Substitutions in a nanobody against a Priestia transcriptional regulator

The target is a helix-turn-helix transcriptional regulator from Priestia, possibly just one domain of it: MKEFKLRGKVVRMARILKSIKGRELADRTGISYRYLSKIELEERSVSVRNEFKLIREFRELGISEAELLALTLIVNYQKSEVQ

The starting nanobody, numbered sequentially like the target: QVQLVESGGGLVQAGDSLRLSCAASGRTSIINVMAWFRQAPGKEREFVAAINRSDGTTYYADSVRGRFTISKDNAKNTVNLRMNSLKSEDTAIYYCAASELGLLFRPRYSEGYDYWGQGTQVTVSS

All structures and effects on binding here are a computer model's presumably reasonable guesses, not measurements.

Round 1. Problem: In the binder's CDR3, R106 lies against target E3, K5, V48, E51 and F52, forming salt bridges with both glutamates. Does R106→N improve on the starting design, our first reference? Solution: It appears not; predicted binding worsens. Asparagine only grazes target M1, E3 and F52. Short and neutral, it probably lacks both the reach and the charge this site favours.

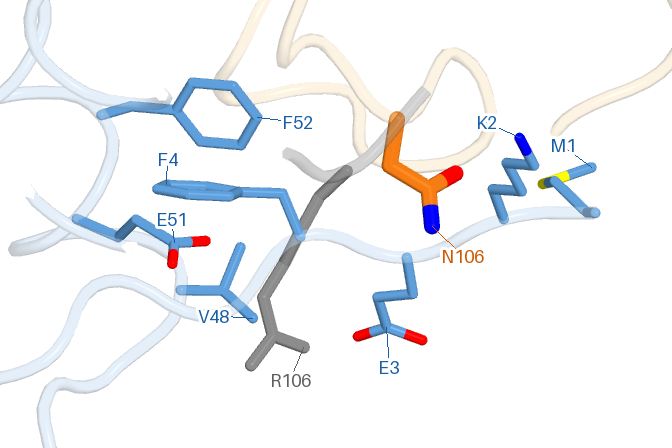
R106→N, with the old side chain in gray, the new one in orange and target residues including E3, V48, E51 and F52 in blue. These views use one predicted model apiece and draw its polar contacts as dashes; the description keeps to bonds found in a majority of the models.

Round 2. Problem: Binder L103, also in CDR3, rests on target F52 and hydrogen-bonds through its backbone to target E65. Can I order L103→V with R106→S, replacing that salt-bridging arginine too, without worrying about losing binding? Solution: No, predicted binding drops sharply. The model cannot place the binder reliably. Both side chains shrink and a charge disappears, but their effects cannot be separated.

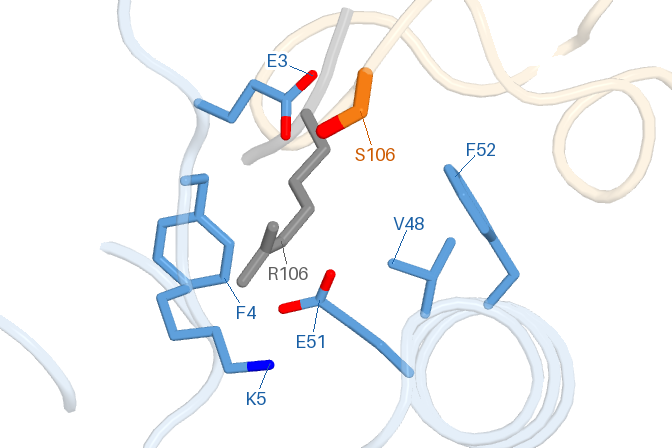
R106→S, with target E3, K5, V48, E51 and F52.

Round 3. Problem: Binder Y109, further along CDR3, leans on V48 in a target helix. Should Y109→P be avoided? Solution: Yes, predicted binding falls steeply. No dependable docking position emerges. Proline removes the aromatic ring and constrains the backbone, either of which might unsettle the loop.

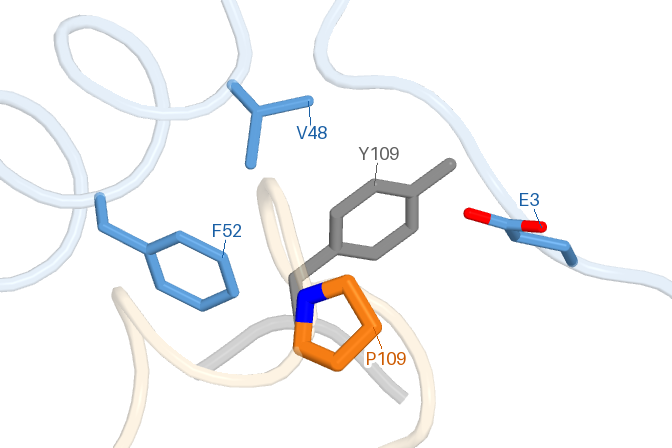
Y109→P laid onto the reference pose, with target E3, V48 and F52.

Round 4. Problem: Binder Y109 contacts target V48, while its CDR3 neighbour Y113 only brushes target R56. Comment on whether Y109→V with Y113→Q favours or disfavours binding. Solution: The pair strongly disfavours predicted binding, and the complex is again uncertain. Both variants lacking Y109 fare badly, suggesting that its ring matters, although Y113→Q may contribute here.

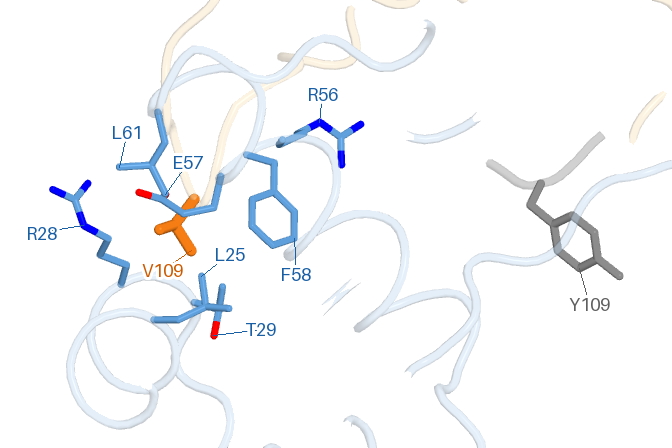
Y109→V laid onto the reference pose, with target residues including L25, R28, R56 and F58.

Round 5. Problem: In CDR3, binder L101 nestles among target F52, I55, R56, R59 and E65. Binder L104 touches target E65, A66 and L69, with a backbone hydrogen bond to E65. Does the variant with L101→P and L104→F bind less well than the reference? Solution: Yes, far less well in the prediction, which finds no trustworthy arrangement. Proline could distort the loop, but this pair cannot assign the blame.

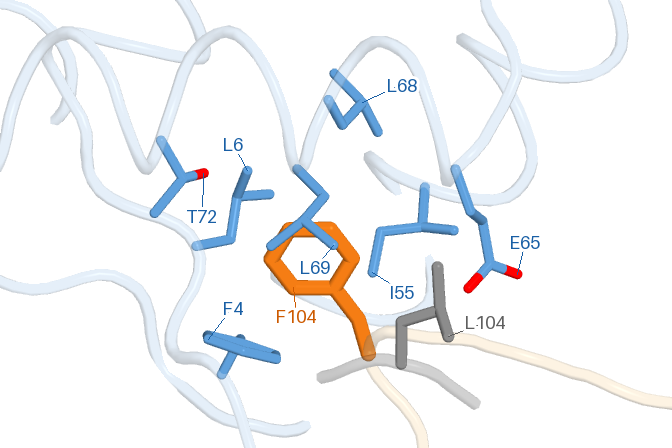
L104→F, with target residues including F4, I55, E65, L68 and L69.

Round 6. Problem: Binder L103 has its side chain on target F52 and its backbone bonded to target E65. Is the binder improved by L103→Q? Solution: It appears not; modelled binding weakens. Glutamine keeps the backbone bond but lies against target E65 and A66 instead, while binder L101 loses target I55 and R56. Leucine probably suits the aromatic F52 better and helps seat its neighbours.

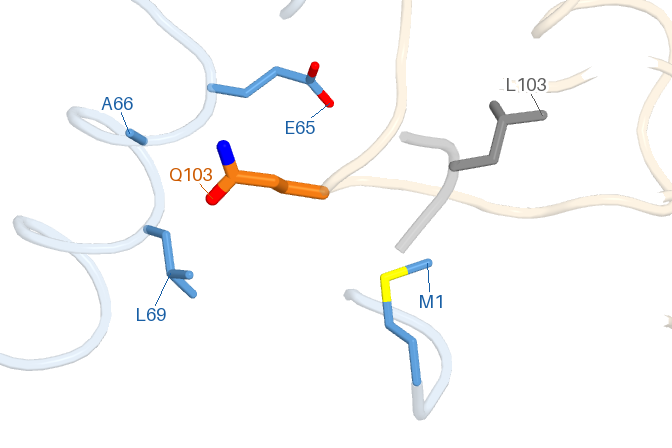
L103→Q, with the old binder laid onto the new pose, near target E65, A66 and L69.

Round 7. Problem: Binder L104 sits against target E65, A66 and L69. Can I order L104→Y without worrying about losing binding? Solution: Yes, predicted binding improves, and this becomes the reference. Tyrosine keeps those contacts and adds a backbone-to-backbone hydrogen bond with target F4. Target E3 loses its salt bridge to binder R106 and meets binder P107 and R108 instead. The larger ring may settle CDR3 more favourably against the target's N-terminal segment.

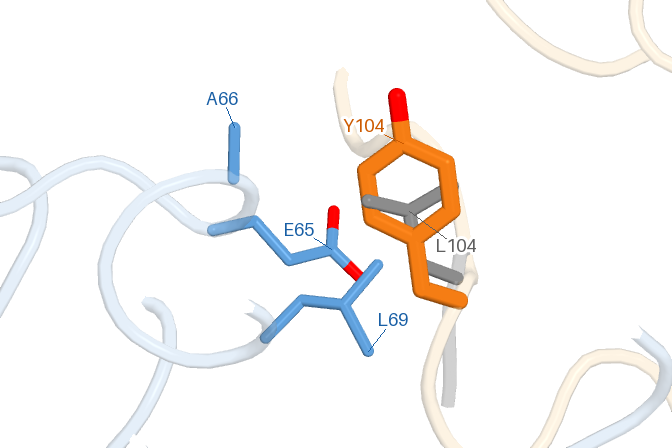
L104→Y, with target E65, A66 and L69.

Round 8. Problem: Binder G102, in CDR3, offers only a backbone hydrogen bond to target E65. Should G102→F be avoided? Solution: No, it boosts predicted binding and joins the reference. The bond remains, and the ring now rests on target E65. Replacing a flexible glycine may also help the loop hold its bound shape.

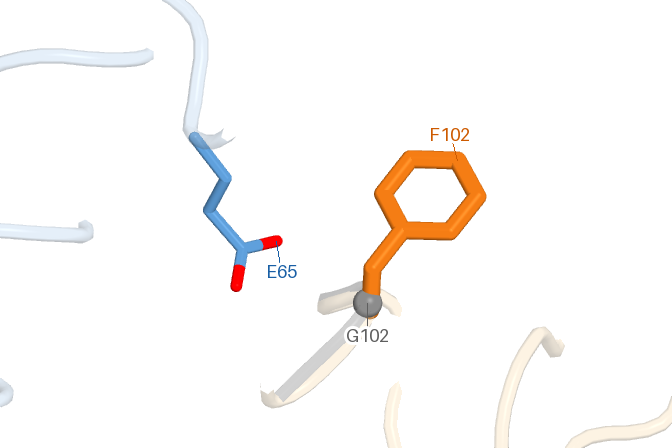
G102→F, with target E65.

Round 9. Problem: Binder F102 meets target E65 with both ring and backbone. Comment on whether F102→W favours or disfavours binding. Solution: It is predicted to do neither, so F102 stays. Tryptophan keeps the backbone bond but loses the ring contact. That contact therefore seems dispensable, making loop stiffening a more plausible reason for the advantage over glycine.

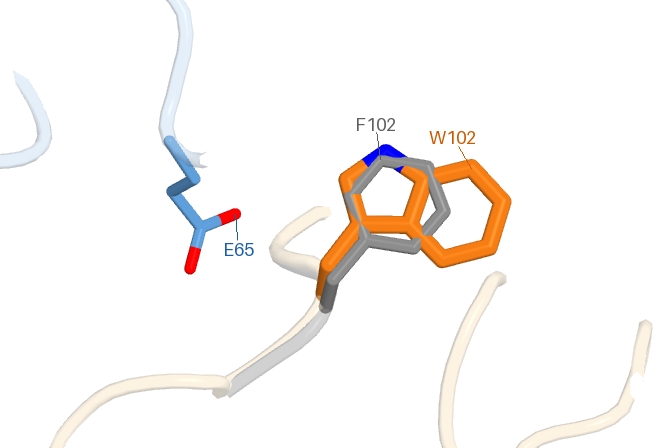
F102→W, with target E65.

Round 10. Problem: Binder E100, in CDR3, forms a salt bridge with R59 on a target helix. Does the E100→D variant bind less well than the reference? Solution: No, about as well in the model, and E100 is kept. Aspartate preserves the bridge and adds a backbone hydrogen bond to the same arginine. Either acid apparently serves, despite the difference in length.

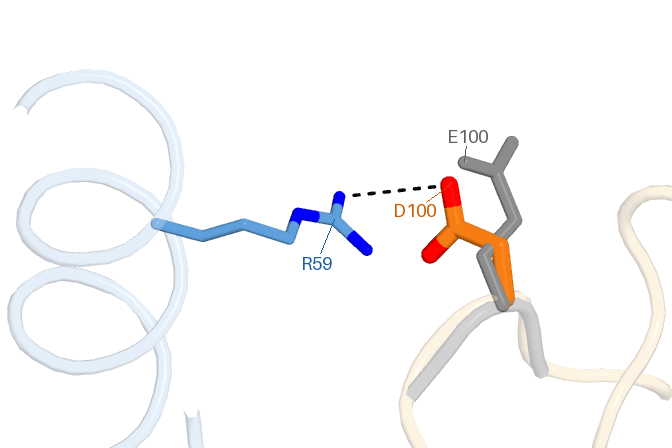
E100→D, with target R59.

Round 11. Problem: In the current reference, binder L101 fits against target F52, I55, R56 and E65. Is the binder improved by L101→Y? Solution: It appears not; predicted binding becomes far worse. Tyrosine reaches target R59 but loses F52, and binder G112 loses its backbone bond to target R56. The site seems shaped for leucine, with a bulky ring likely displacing nearby contacts.

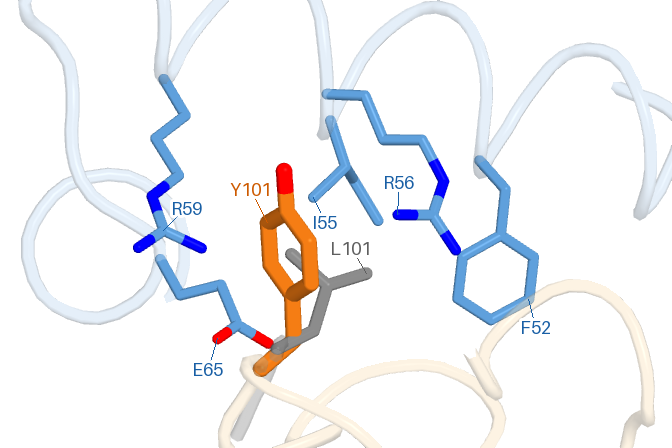
L101→Y, with target F52, I55, R56, R59 and E65.

Round 12. Problem: Binder Y59, in CDR2, touches target M1, and binder R108, in CDR3, forms a salt bridge with target E3. Can I order Y59→L with R108→K without worrying about losing binding? Solution: Yes, binding is expected to improve, and both enter the reference. Leucine touches target M1 and E3, while lysine keeps the bridge. Binder V33 and N52 now meet target M1, and binder T58 bonds to it backbone to backbone. A snugger hold on the target's N-terminus may explain the gain, though neither substitution can be credited alone.

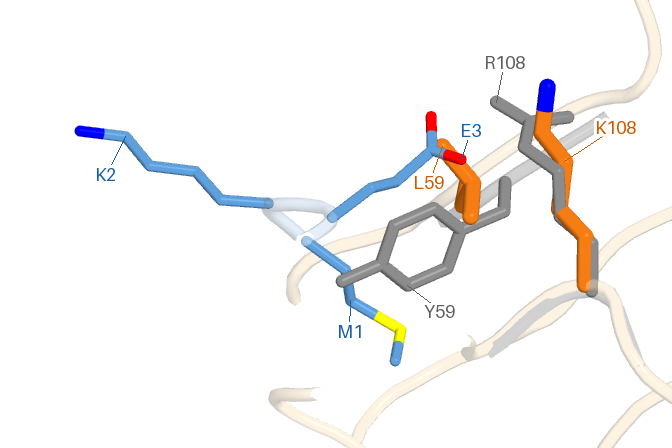
Y59→L and R108→K, with target M1, K2 and E3.

Round 13. Problem: Binder L59 contacts target M1 and E3, and binder G112, in CDR3, makes a backbone hydrogen bond to target R56. Should L59→R with G112→I be avoided? Solution: Yes, predicted binding drops greatly. The binder shifts, its new arginine scarcely reaches target M1, and binder T58 loses its bond there. Isoleucine rests on target F52 without the R56 bond. Either added charge in CDR2 or added bulk in CDR3 could be responsible.

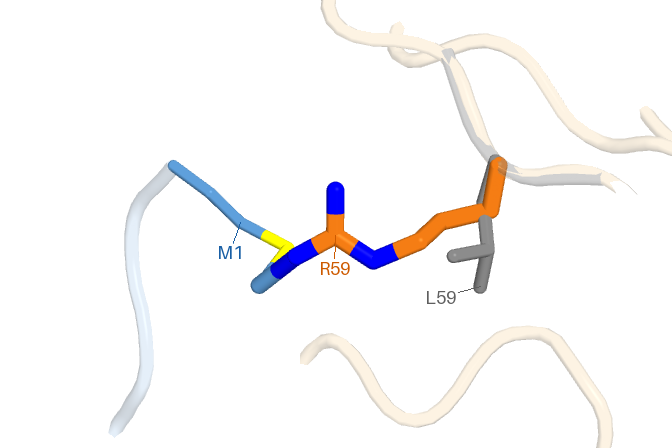
L59→R, with the old binder laid onto the new pose, near target M1.

Round 14. Problem: Binder Y104 now lies on target E65 and L69 and pairs its backbone with that of target F4. Comment on whether Y104→T favours or disfavours binding. Solution: It disfavours predicted binding. Threonine retains the F4 bond and the L69 contact, but binder F102 no longer rests on target E65, and binder F105 loses target T72. The F4 bond alone evidently falls short; tyrosine's bulk may help position its neighbours.

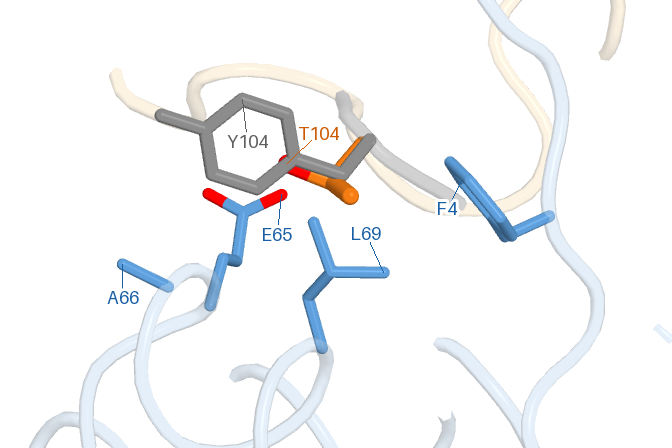
Y104→T, with target F4, E65, A66 and L69.

Round 15. Problem: Binder T58, in CDR2, bonds through its backbone to target M1, and binder F102 rests on target E65. Does the variant with T58→M and F102→Y bind less well than the reference? Solution: No, it is predicted to do about as well, and the reference stands. Both positions keep their contacts, although binder N52 loses target M1. The tolerance probably reflects their reliance on backbone bonds, which other side chains can preserve.

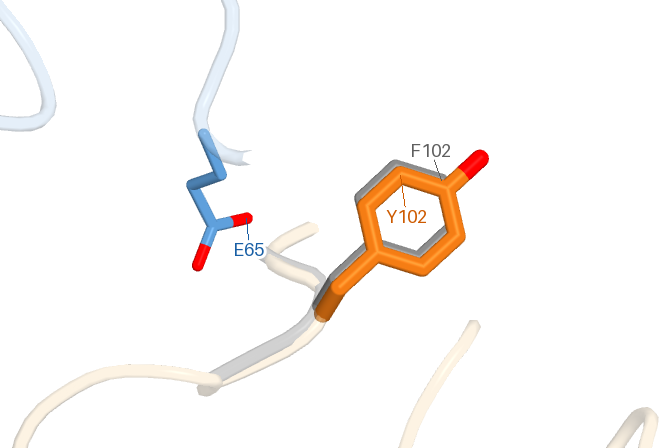
F102→Y, with target E65.

Round 16. Problem: Binder E100 pairs with target R59. Binder R106 now bridges to target E51, touches target K5, V48 and F52, and bonds to the backbone of target F4. Is the binder improved by E100→S with R106→M? Solution: It appears not; computed binding worsens. Serine still hydrogen-bonds to target R59, and methionine keeps most of arginine's contacts, but both salt bridges vanish. Their loss probably outweighs any relief of repulsion from target K5, though each substitution's share is unknown.

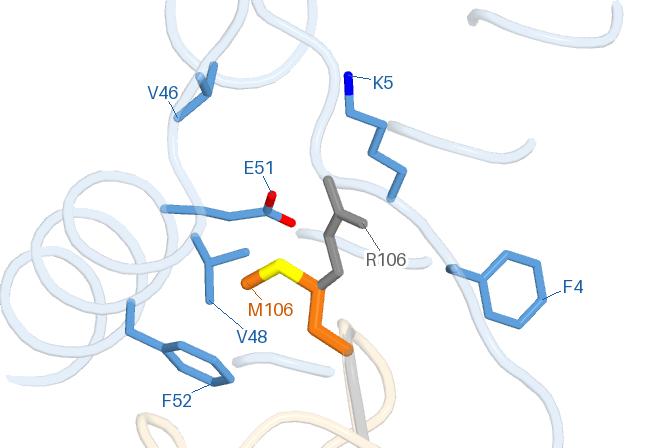
R106→M, with target F4, K5, V48, E51 and F52.

Round 17. Problem: Binder T57, in CDR2, touches target M1. Can I order T57→S without worrying about losing binding? Solution: Yes, predicted binding holds steady, though without a gain T57 stays. Serine maintains the contact, so threonine's methyl group seems to add little.

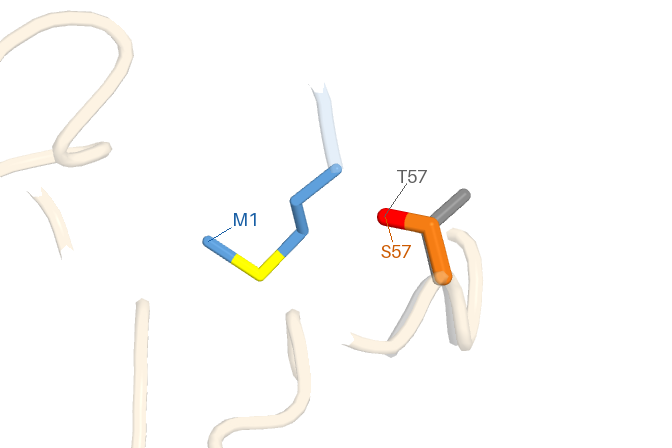
T57→S, with target M1.

Round 18. Problem: Binder F105, in CDR3, sits among F4, K5 and L6 of the target's N-terminal segment and I55, L68, L69 and T72 of its helices. Should F105→V be avoided? Solution: Yes, modelled binding falls drastically. Valine merely skims target M1, K2 and E3, and binder T58 and L59 lose their hold on the N-terminus. It is probably too small to fill this largely hydrophobic pocket and anchor the loop.

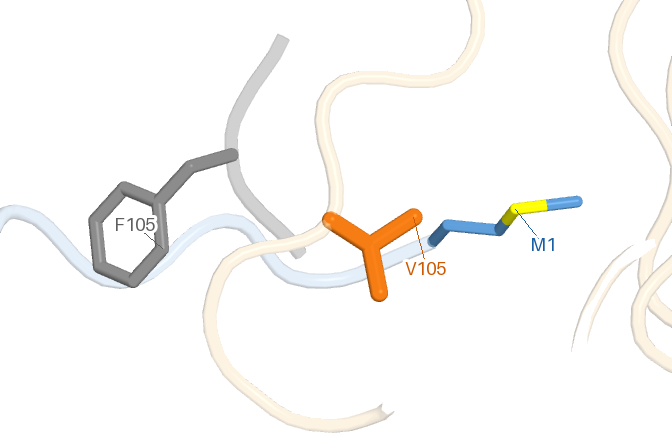
F105→V, with the old binder laid onto the new pose, near target M1.

Round 19. Problem: Binder L101 lies against target F52, I55, R56 and E65. Comment on whether L101→P alone favours or disfavours binding. Solution: It strongly disfavours predicted binding. Proline makes no lasting target contact, the binder shifts, and binder T57, T58 and L59 leave target M1. Lost leucine contacts and a constrained backbone probably both contribute. This substitution could account for round 5, leaving the effect of L104→F unknown.

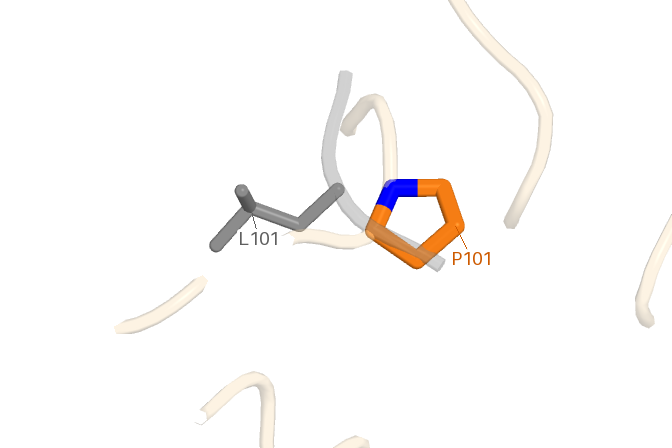
L101→P, with the old binder laid onto the new pose and no target residue close enough to draw.

The best design is the reference from round 12, carrying Y59→L, G102→F, L104→Y and R108→K. It is predicted to bind far better than the start, with a confidently modelled interface.

Its sequence is: QVQLVESGGGLVQAGDSLRLSCAASGRTSIINVMAWFRQAPGKEREFVAAINRSDGTTLYADSVRGRFTISKDNAKNTVNLRMNSLKSEDTAIYYCAASELFLYFRPKYSEGYDYWGQGTQVTVSS

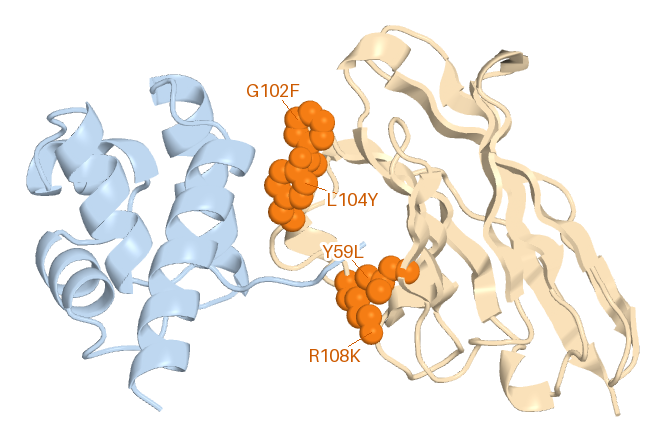
The final complex, with the target in pale blue, the binder in pale orange and side chains that differ from the start as orange spheres.

The predictions favour a CDR3 that covers the target's hydrophobic surface with well-fitted side chains. Binder F105 fills the pocket around target F4, L6, I55, L68 and L69, binder L101 and L103 rest on target F52, and binder Y109 covers target V48. Tyrosine does best of the residues compared at binder position 104, while position 102 favours phenylalanine over glycine and seems to accept other aromatics.

Around this core, the predictions favour complementary charges: either acid at binder position 100 for target R59, and arginine at 106 for target E51. The best design also pairs binder K108 with target E3 and binder D114 with target R56, while its CDR2, including L59, holds target M1 and tolerates small changes such as T57→S.

In the binder, the predictions argue against proline at 101 or 109, tyrosine at 101, glutamine at 103, smaller side chains at 104 or 105, and loss of arginine at 106. They also disfavour combining arginine at 59 with isoleucine at 112.